# Designing a minibinder against ribosome-binding factor A

The target is bacterial ribosome-binding factor A: MSRRVQRLNHLFREELADIIRTELSDPRIGEIMSITRVDVSADLENADAYVSVLGDAEEKASTVAALTHAAPFLRRHLLDRIRIRRVPHLHFHLDETIEEAARVLELMRQVSRETKDS

The starting binder is: NEPKVPASELDRAAARVAPEVRGLADRWKAQGLTSDQVQRHLEYFFAVLLRAIKHEGLDYTDADAIRFLERLRERVKDVPELRGAINKAIASLQ

Predicted structure:
Amino acid sequence: MSRRVQRLNHLFREELADIIRTELSDPRIGEIMSITRVDVSADLENADAYVSVLGDAEEKASTVAALTHAAPFLRRHLLDRIRIRRVPHLHFHLDETIEEAARVLELMRQVSRETKDS
Amino acid sequence: NEPKVPASELDRAAARVAPEVRGLADRWKAQGLTSDQVQRHLEYFFAVLLRAIKHEGLDYTDADAIRFLERLRERVKDVPELRGAINKAIASLQ
Repeated sequence: MSRRVQRLNHLFREELADIIRTELSDPRIGEIMSITRVDVSADLENADAYVSVLGDAEEKASTVAALTHAAPFLRRHLLDRIRIRRVPHLHFHLDETIEEAARVLELMRQVSRETKDS
Repeated sequence: NEPKVPASELDRAAARVAPEVRGLADRWKAQGLTSDQVQRHLEYFFAVLLRAIKHEGLDYTDADAIRFLERLRERVKDVPELRGAINKAIASLQ
């Protein structure tokens, strides 16, 4: 991955998060959500945005659905903010990495407790 | 920086974690992600995990984390995406 694409990924993540916070008032979007990562394709036509949501499966699904529905609106705002000739089409995905890492950390903690209790 | 976690604990942790990270890789592959995409997801997963280890109450030094990751890598060396992601995680600890 080139340094140029890495910089674009960081820029889009930051601007997209700000646009969502300031411009969307959709009740389907979970109260606690963040854009954790954006991957812009090499041809700059598409971007995959990954979303972390604190909530149950229904809240996660409704948040992703709401962001997907708003994708053209979000893309338009992104175009205005970044002032480049081409802004990629946005595709939103659920990111459960924090929950997955927490589960693994708890396994490691259990091993530590078992070792000390032995 | 000196390791302080017993080798037996690191071995058991790696044994317990290996099926979990293998499961993550398998699920992402089943969802249609390419090998490169799976590896990038795993790289992010390990970055989050290492931060959690440091912040949330395991007494792993960086040396302990490297030793854990080396043991984990051995247990999942047949999965290229895991091998690559673990190599990057080790490099991040220097």

Every structure and every change in binding described here is a computed prediction, not a measurement.

## Mutant 1: R16F/H41Y/L49M

R16F/H41Y/L49M is predicted to be strongly deleterious, so the starting design remains the incumbent. On binder helix 1, Arg16 lies against target Leu107 and Val111 and forms a salt bridge with Glu114; phenylalanine keeps only Val111. On helix 2, Tyr41 touches target Thr97 but abandons histidine's contact with Tyr50 and hydrogen bond to Arg37, while Met49 loses target Leu105. Any of these losses could contribute.

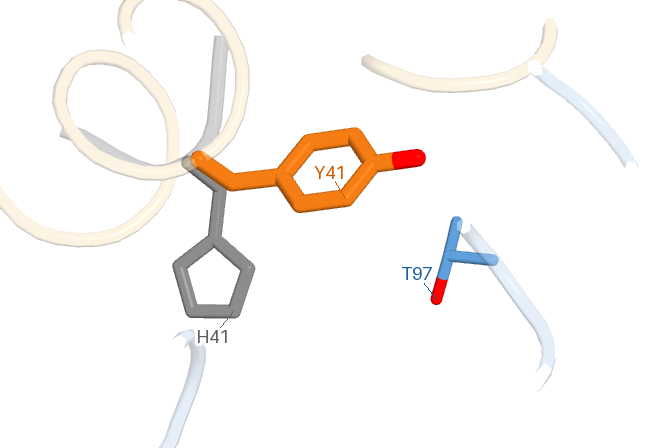
H41Y near target Thr97, with the old binder overlaid on the new pose, the old side chain gray, the new one orange and the target blue. In every panel, a dashed line is a polar contact in that particular model; some don't hold up in repeat predictions, and the text doesn't count them.

## Mutant 2: W28R/H55E

W28R/H55E is predicted to be neutral and is not kept. Trp28, on binder helix 1, only grazes target Glu100, whereas arginine forms a salt bridge with it. Binder position 55 stays clear of the target either way. The new charge pair may only just repay the cost of shedding water.

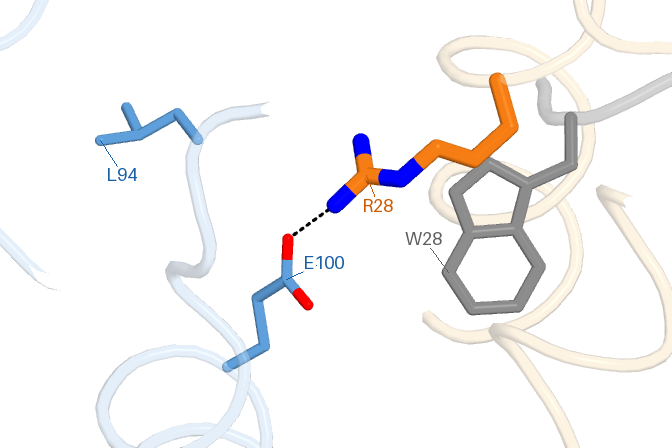
W28R beside target Leu94 and Glu100.

## Mutant 3: R27Q/Y44K

R27Q/Y44K performs about as well as the incumbent in silico and is set aside. Binder Gln27 removes a positive charge near target Arg103. On helix 2, Lys44 exchanges tyrosine's packing against target Thr36 and Thr97 for a salt bridge to Asp95. Binder Arg16 and Phe45 also lose some packing, which may offset the electrostatic gains.

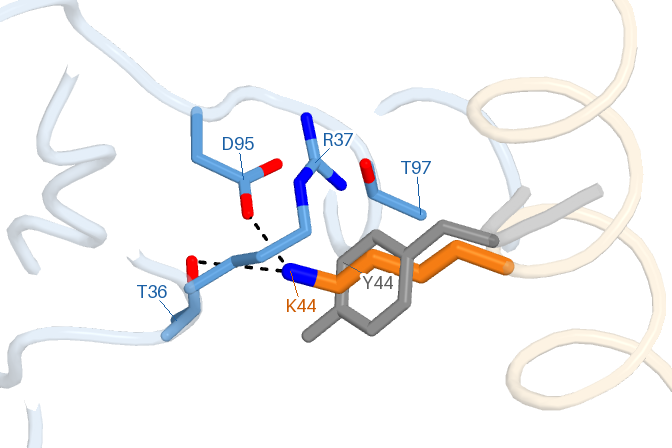
Y44K with target Thr36, Arg37, Asp95 and Thr97.

## Mutant 4: A52S/L58M

A52S/L58M is expected to make little difference, and the incumbent stands. In the binder's loop, Met58 covers target Leu105, Met108 and Arg109 just as leucine does, consistent with their similar size and hydrophobicity. Binder residue 52 merely brushes target Leu105 as either alanine or serine.

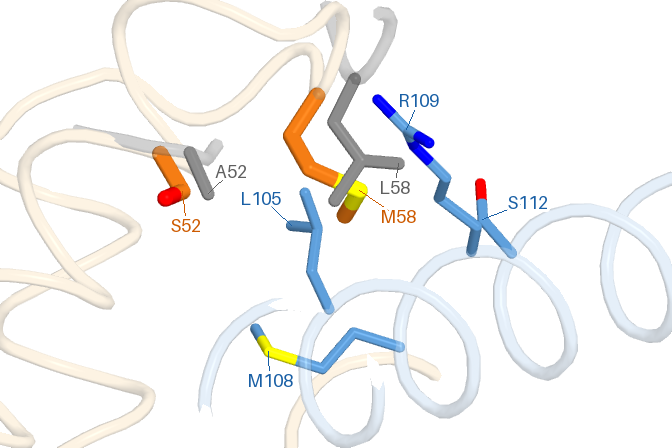
L58M and A52S with target Leu105, Met108, Arg109 and Ser112.

## Mutant 5: L24V/H41Q

The calculation favors L24V/H41Q, which becomes the incumbent. Both binder residues keep their partners: Val24 rests against target Glu100, and Gln41, a hydrogen-bond acceptor like histidine, engages target Arg37 while touching Tyr50.

The differences lie elsewhere. Binder Trp28 now reaches target Tyr50 and Asp95, and binder Gln31 hydrogen-bonds to the backbone of target Leu94, although binder Glu56 releases target Leu105 and Arg109. The slimmer side chains may let the end of helix 1 settle against the target's strands, but neither mutation can be credited alone.

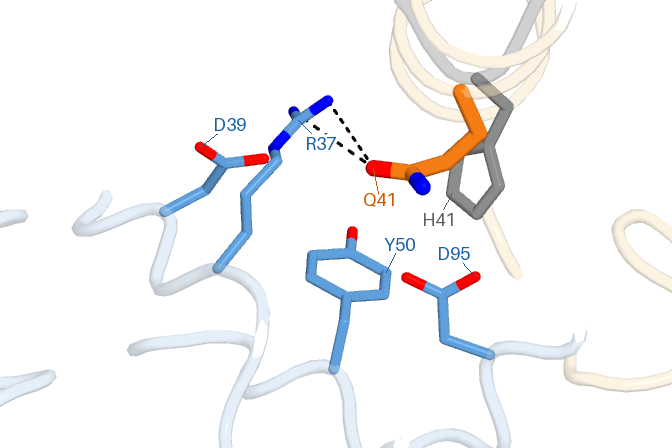
H41Q among target Arg37, Asp39, Tyr50 and Asp95.

## Mutant 6: E20A/D59K/F68L

E20A/D59K/F68L is expected to hurt and is dropped. The incumbent's Glu20, on helix 1, pairs with target Arg103 and leans on Leu107; alanine is uncharged and hardly reaches either. Binder Lys59 loses only a marginal contact, and Leu68 on helix 3 still meets target Met108. The newly acquired contacts of binder Trp28 and Gln31 also vanish, so the cost may extend beyond the salt bridge.

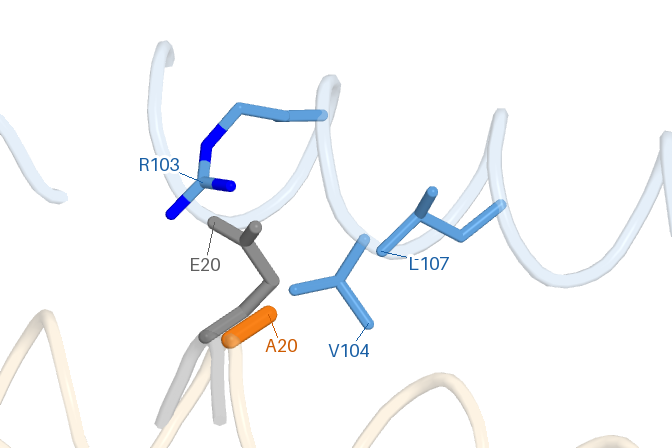
E20A facing target Arg103, Val104 and Leu107.

## Mutant 7: Q31W/F68Q

Q31W/F68Q greatly underperforms in silico and is discarded. Binder Gln31 touches target His93 and hydrogen-bonds to the Leu94 backbone, whereas the bulky tryptophan sits against Thr36 and Arg37. The binder shifts, and its Glu9 leaves target Ser112 and Thr115. Binder Gln68 still touches target Met108, though a polar amide probably suits that hydrophobic partner less well.

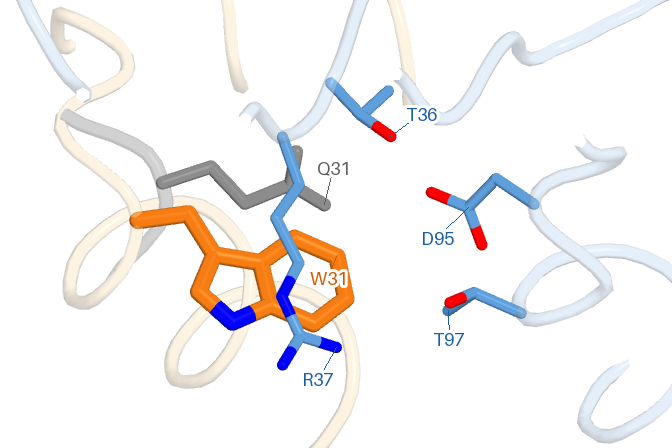
Q31W with target Thr36, Arg37, Asp95 and Thr97, the old binder overlaid on the new pose.

## Mutant 8: A13S/V48K/A52S

A13S/V48K/A52S is predicted to be beneficial, and all three mutations join the incumbent. On binder helix 2, Lys48 retains valine's contact with target Ala101 but gives up Thr97 and Ile98. Both serines only skim the target's helix. Binder Tyr44 gains target Arg37, while binder Val17 loses target Met108. These contacts do not readily explain the improvement.

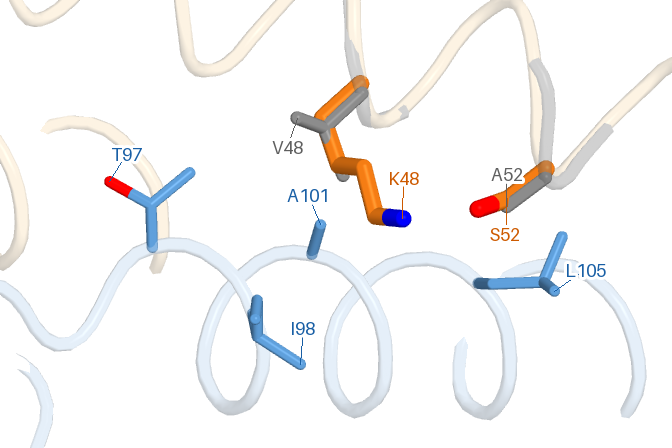
V48K and A52S with target Thr97, Ile98, Ala101 and Leu105.

## Mutant 9: F45V/K48E/L58R

F45V/K48E/L58R is strongly disfavored by the calculation and is rejected. The mutant cannot be placed reliably on the target, so only the old contacts offer clues. Binder Phe45 spans target Thr97, Glu100, Ala101 and Val104, a surface probably too broad for valine. Meanwhile, K48E reverses a charge, and L58R introduces one where leucine meets target Leu105, Met108 and the positive Arg109.

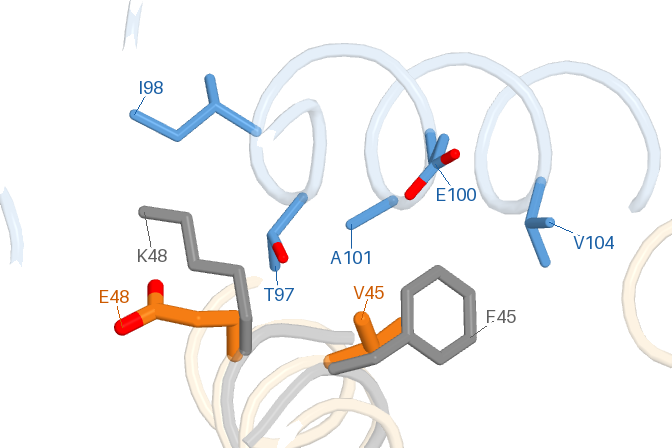
F45V and K48E overlaid on the incumbent's pose, with target Thr97, Ile98, Glu100, Ala101 and Val104.

## Mutant 10: R27M/R40L/L58P

R27M/R40L/L58P is expected to hurt badly, leaving the incumbent in place. Its binding mode is also uncertain. In the incumbent, Arg27 and Arg40 form salt bridges with target Glu100 and Asp39 respectively, which uncharged replacements cannot do. Proline may also distort the binder loop that covers target Leu105, Met108 and Arg109.

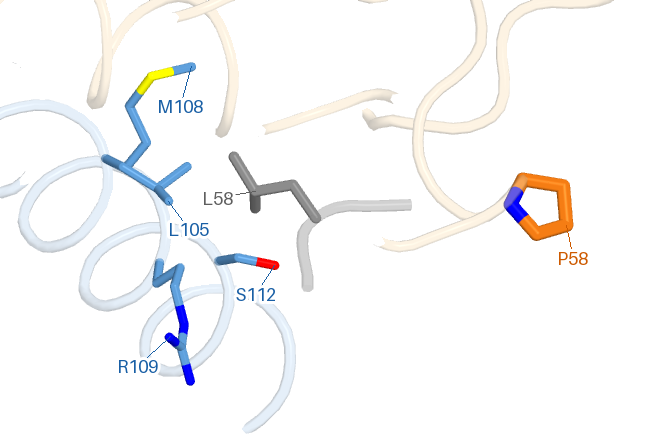
L58P overlaid on the incumbent's pose, with target Leu105, Met108, Arg109 and Ser112.

## Mutant 11: R12F/F45V/F68S

In silico, R12F/F45V/F68S underperforms by a wide margin and is not kept. No dependable model of the complex emerges. The mutations remove the side chain by which binder Arg12 hydrogen-bonds to target Thr115, along with the aromatic rings facing target Val104 and Met108. The recurrence of F45V casts suspicion on it without isolating its effect.

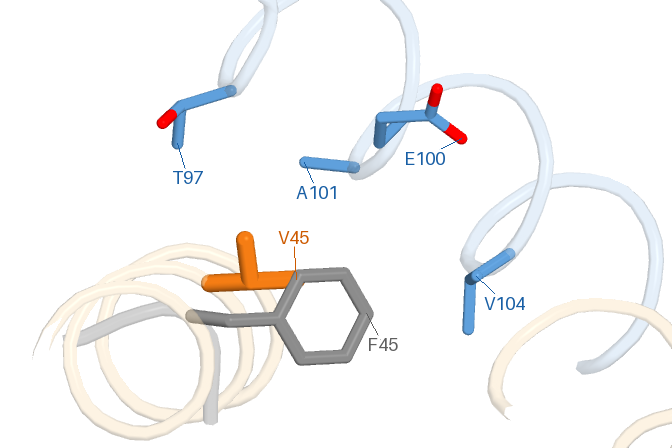
F45V with target Thr97, Glu100, Ala101 and Val104.

## Mutant 12: R16N/E20G

R16N/E20G is predicted to be highly deleterious and is dropped. Binder helix 1 loses its salt bridges to target Glu114 and Arg103. Asn16 scarcely reaches target Leu107 and Val111, and Gly20 makes no lasting contact. The long original side chains appear to supply both packing and charge pairing, and glycine may also destabilize the helix.

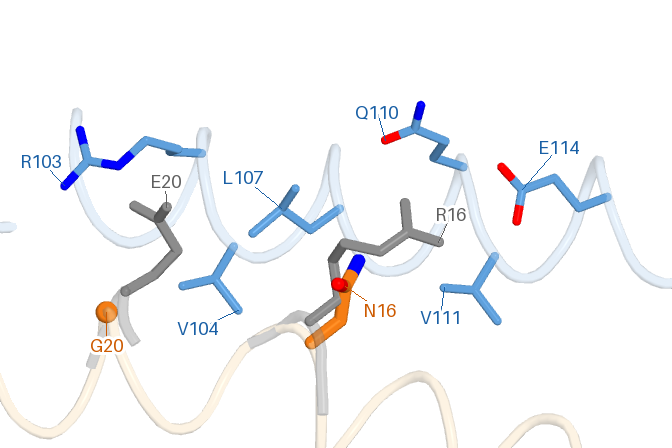
R16N and E20G opposite target Arg103, Val104, Leu107, Gln110, Val111 and Glu114.

## Mutant 13: L33R/F45Y

The calculation heavily disfavors L33R/F45Y, so the incumbent stays. Binder loop residue 33 leaves target His93 and, as arginine, hydrogen-bonds to Tyr50. Binder Tyr45 keeps target Thr97 and Glu100 but loses Ala101 and Val104, perhaps because its hydroxyl is hard to bury there. Binder Trp28 also parts from target Tyr50 and Leu94. Either mutation could be responsible.

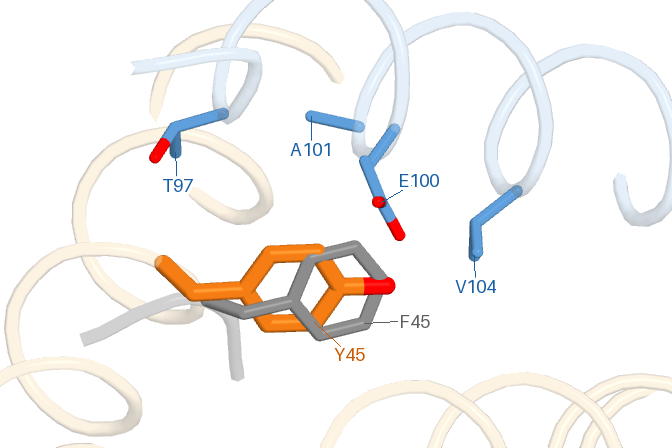
F45Y with target Thr97, Glu100, Ala101 and Val104.

## Mutant 14: V17M/Q31L/S52W

V17M/Q31L/S52W is expected to hurt severely and is discarded. Packing along the target's helix actually grows: binder Met17 adds target Leu107 and Met108, and binder Trp52 covers target Ala101, Ala102 and Leu105. However, binder Leu31 cannot make glutamine's hydrogen bond to target Leu94, and binder Trp28 loses target Tyr50, Leu94 and Asp95. Extra bulk on the helix apparently does not compensate for losses at the strands.

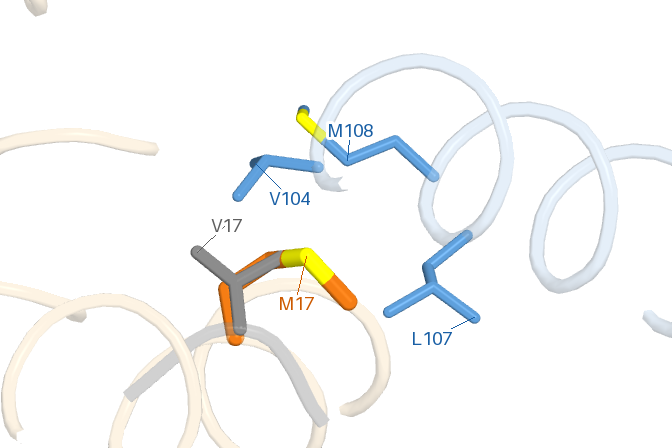
V17M against target Val104, Leu107 and Met108.

## Mutant 15: Q31N/R40H

Q31N/R40H underperforms in silico and is not carried forward. Binder Asn31 retains an amide but is one methylene shorter, seemingly too short to reach target His93 and Leu94. On helix 2, His40 gives up arginine's salt bridge to target Asp39. Binder Trp28 also slips from the strands toward target Thr97.

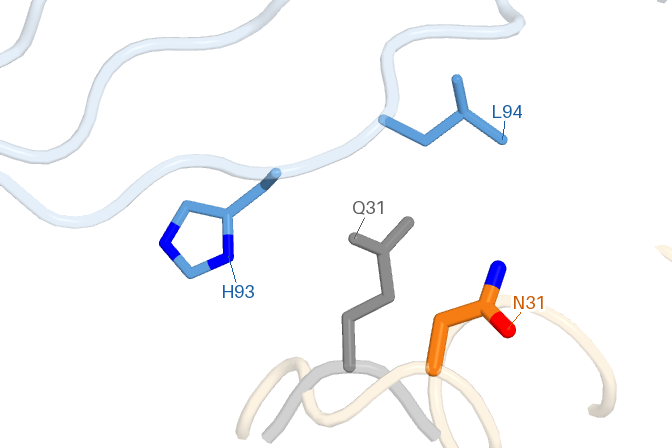
Q31N near target His93 and Leu94.

## Mutant 16: E9Q/R40H

E9Q/R40H is predicted to be markedly deleterious and is rejected. Binder Gln9 still lies against target Ser112 and Thr115 but loses the hydrogen bond to Ser112, plausibly because an amide is a weaker acceptor than a carboxylate. Binder His40 trades the salt bridge with target Asp39 for a hydrogen bond to Arg37, and binder Trp28 again leaves the strands. The large drop cannot be assigned to one mutation.

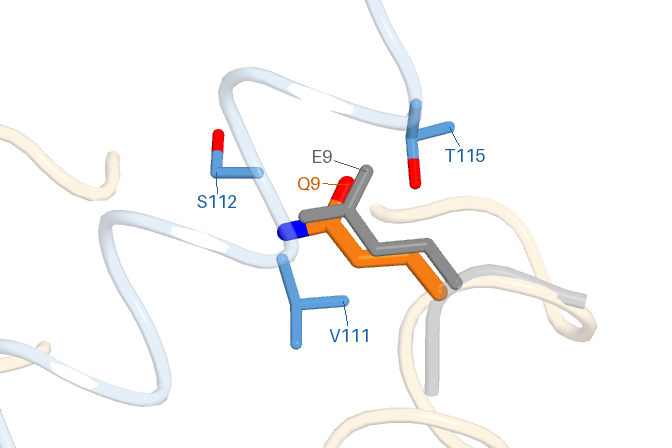
E9Q with target Val111, Ser112 and Thr115.

## What this target wants from a binder

The best design is mutant 8, which carries A13S/L24V/H41Q/V48K/A52S. It far outperforms the starting binder in silico, and its interface is modelled with confidence.

Its sequence is: NEPKVPASELDRSAARVAPEVRGVADRWKAQGLTSDQVQRQLEYFFAKLLRSIKHEGLDYTDADAIRFLERLRERVKDVPELRGAINKAIASLQ

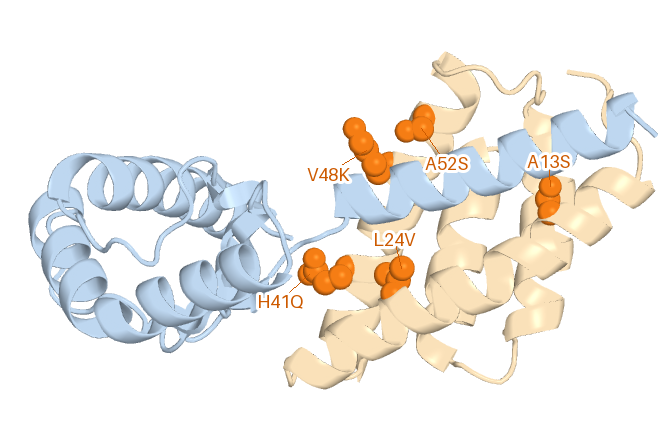
The final complex, with the target pale blue, the binder pale orange and the side chains that differ from the start as orange spheres.

The predictions favor hydrophobic cover for the target's helix at Ala101, Val104, Leu105 and Met108, supplied by binder Val17, Phe45, Leu49, Ile53, Leu58, Tyr60 and Phe68. Phenylalanine appears preferred at 45 and 68, while 58 tolerates methionine. Long charged side chains flank this patch: binder Arg16 pairs with target Glu114, binder Glu20 with target Arg103, and binder Glu9 hydrogen-bonds to target Ser112.

They also favor a hold on the target's strands. Binder Gln31 reaches the target's Leu94 backbone, binder Trp28 lies on target Tyr50, and binder Arg40 and Gln41 engage target Asp39 and Arg37 respectively.

Because mutations are tested in groups, preferences at single positions remain inferences. With that caution, the predictions argue against shortening or neutralizing binder residues 9, 16, 20 and 40, shrinking or adding polarity to 45 and 68, placing arginine or proline at 58, and replacing Gln31. Added contacts are not expected to help when they come at the expense of the strands.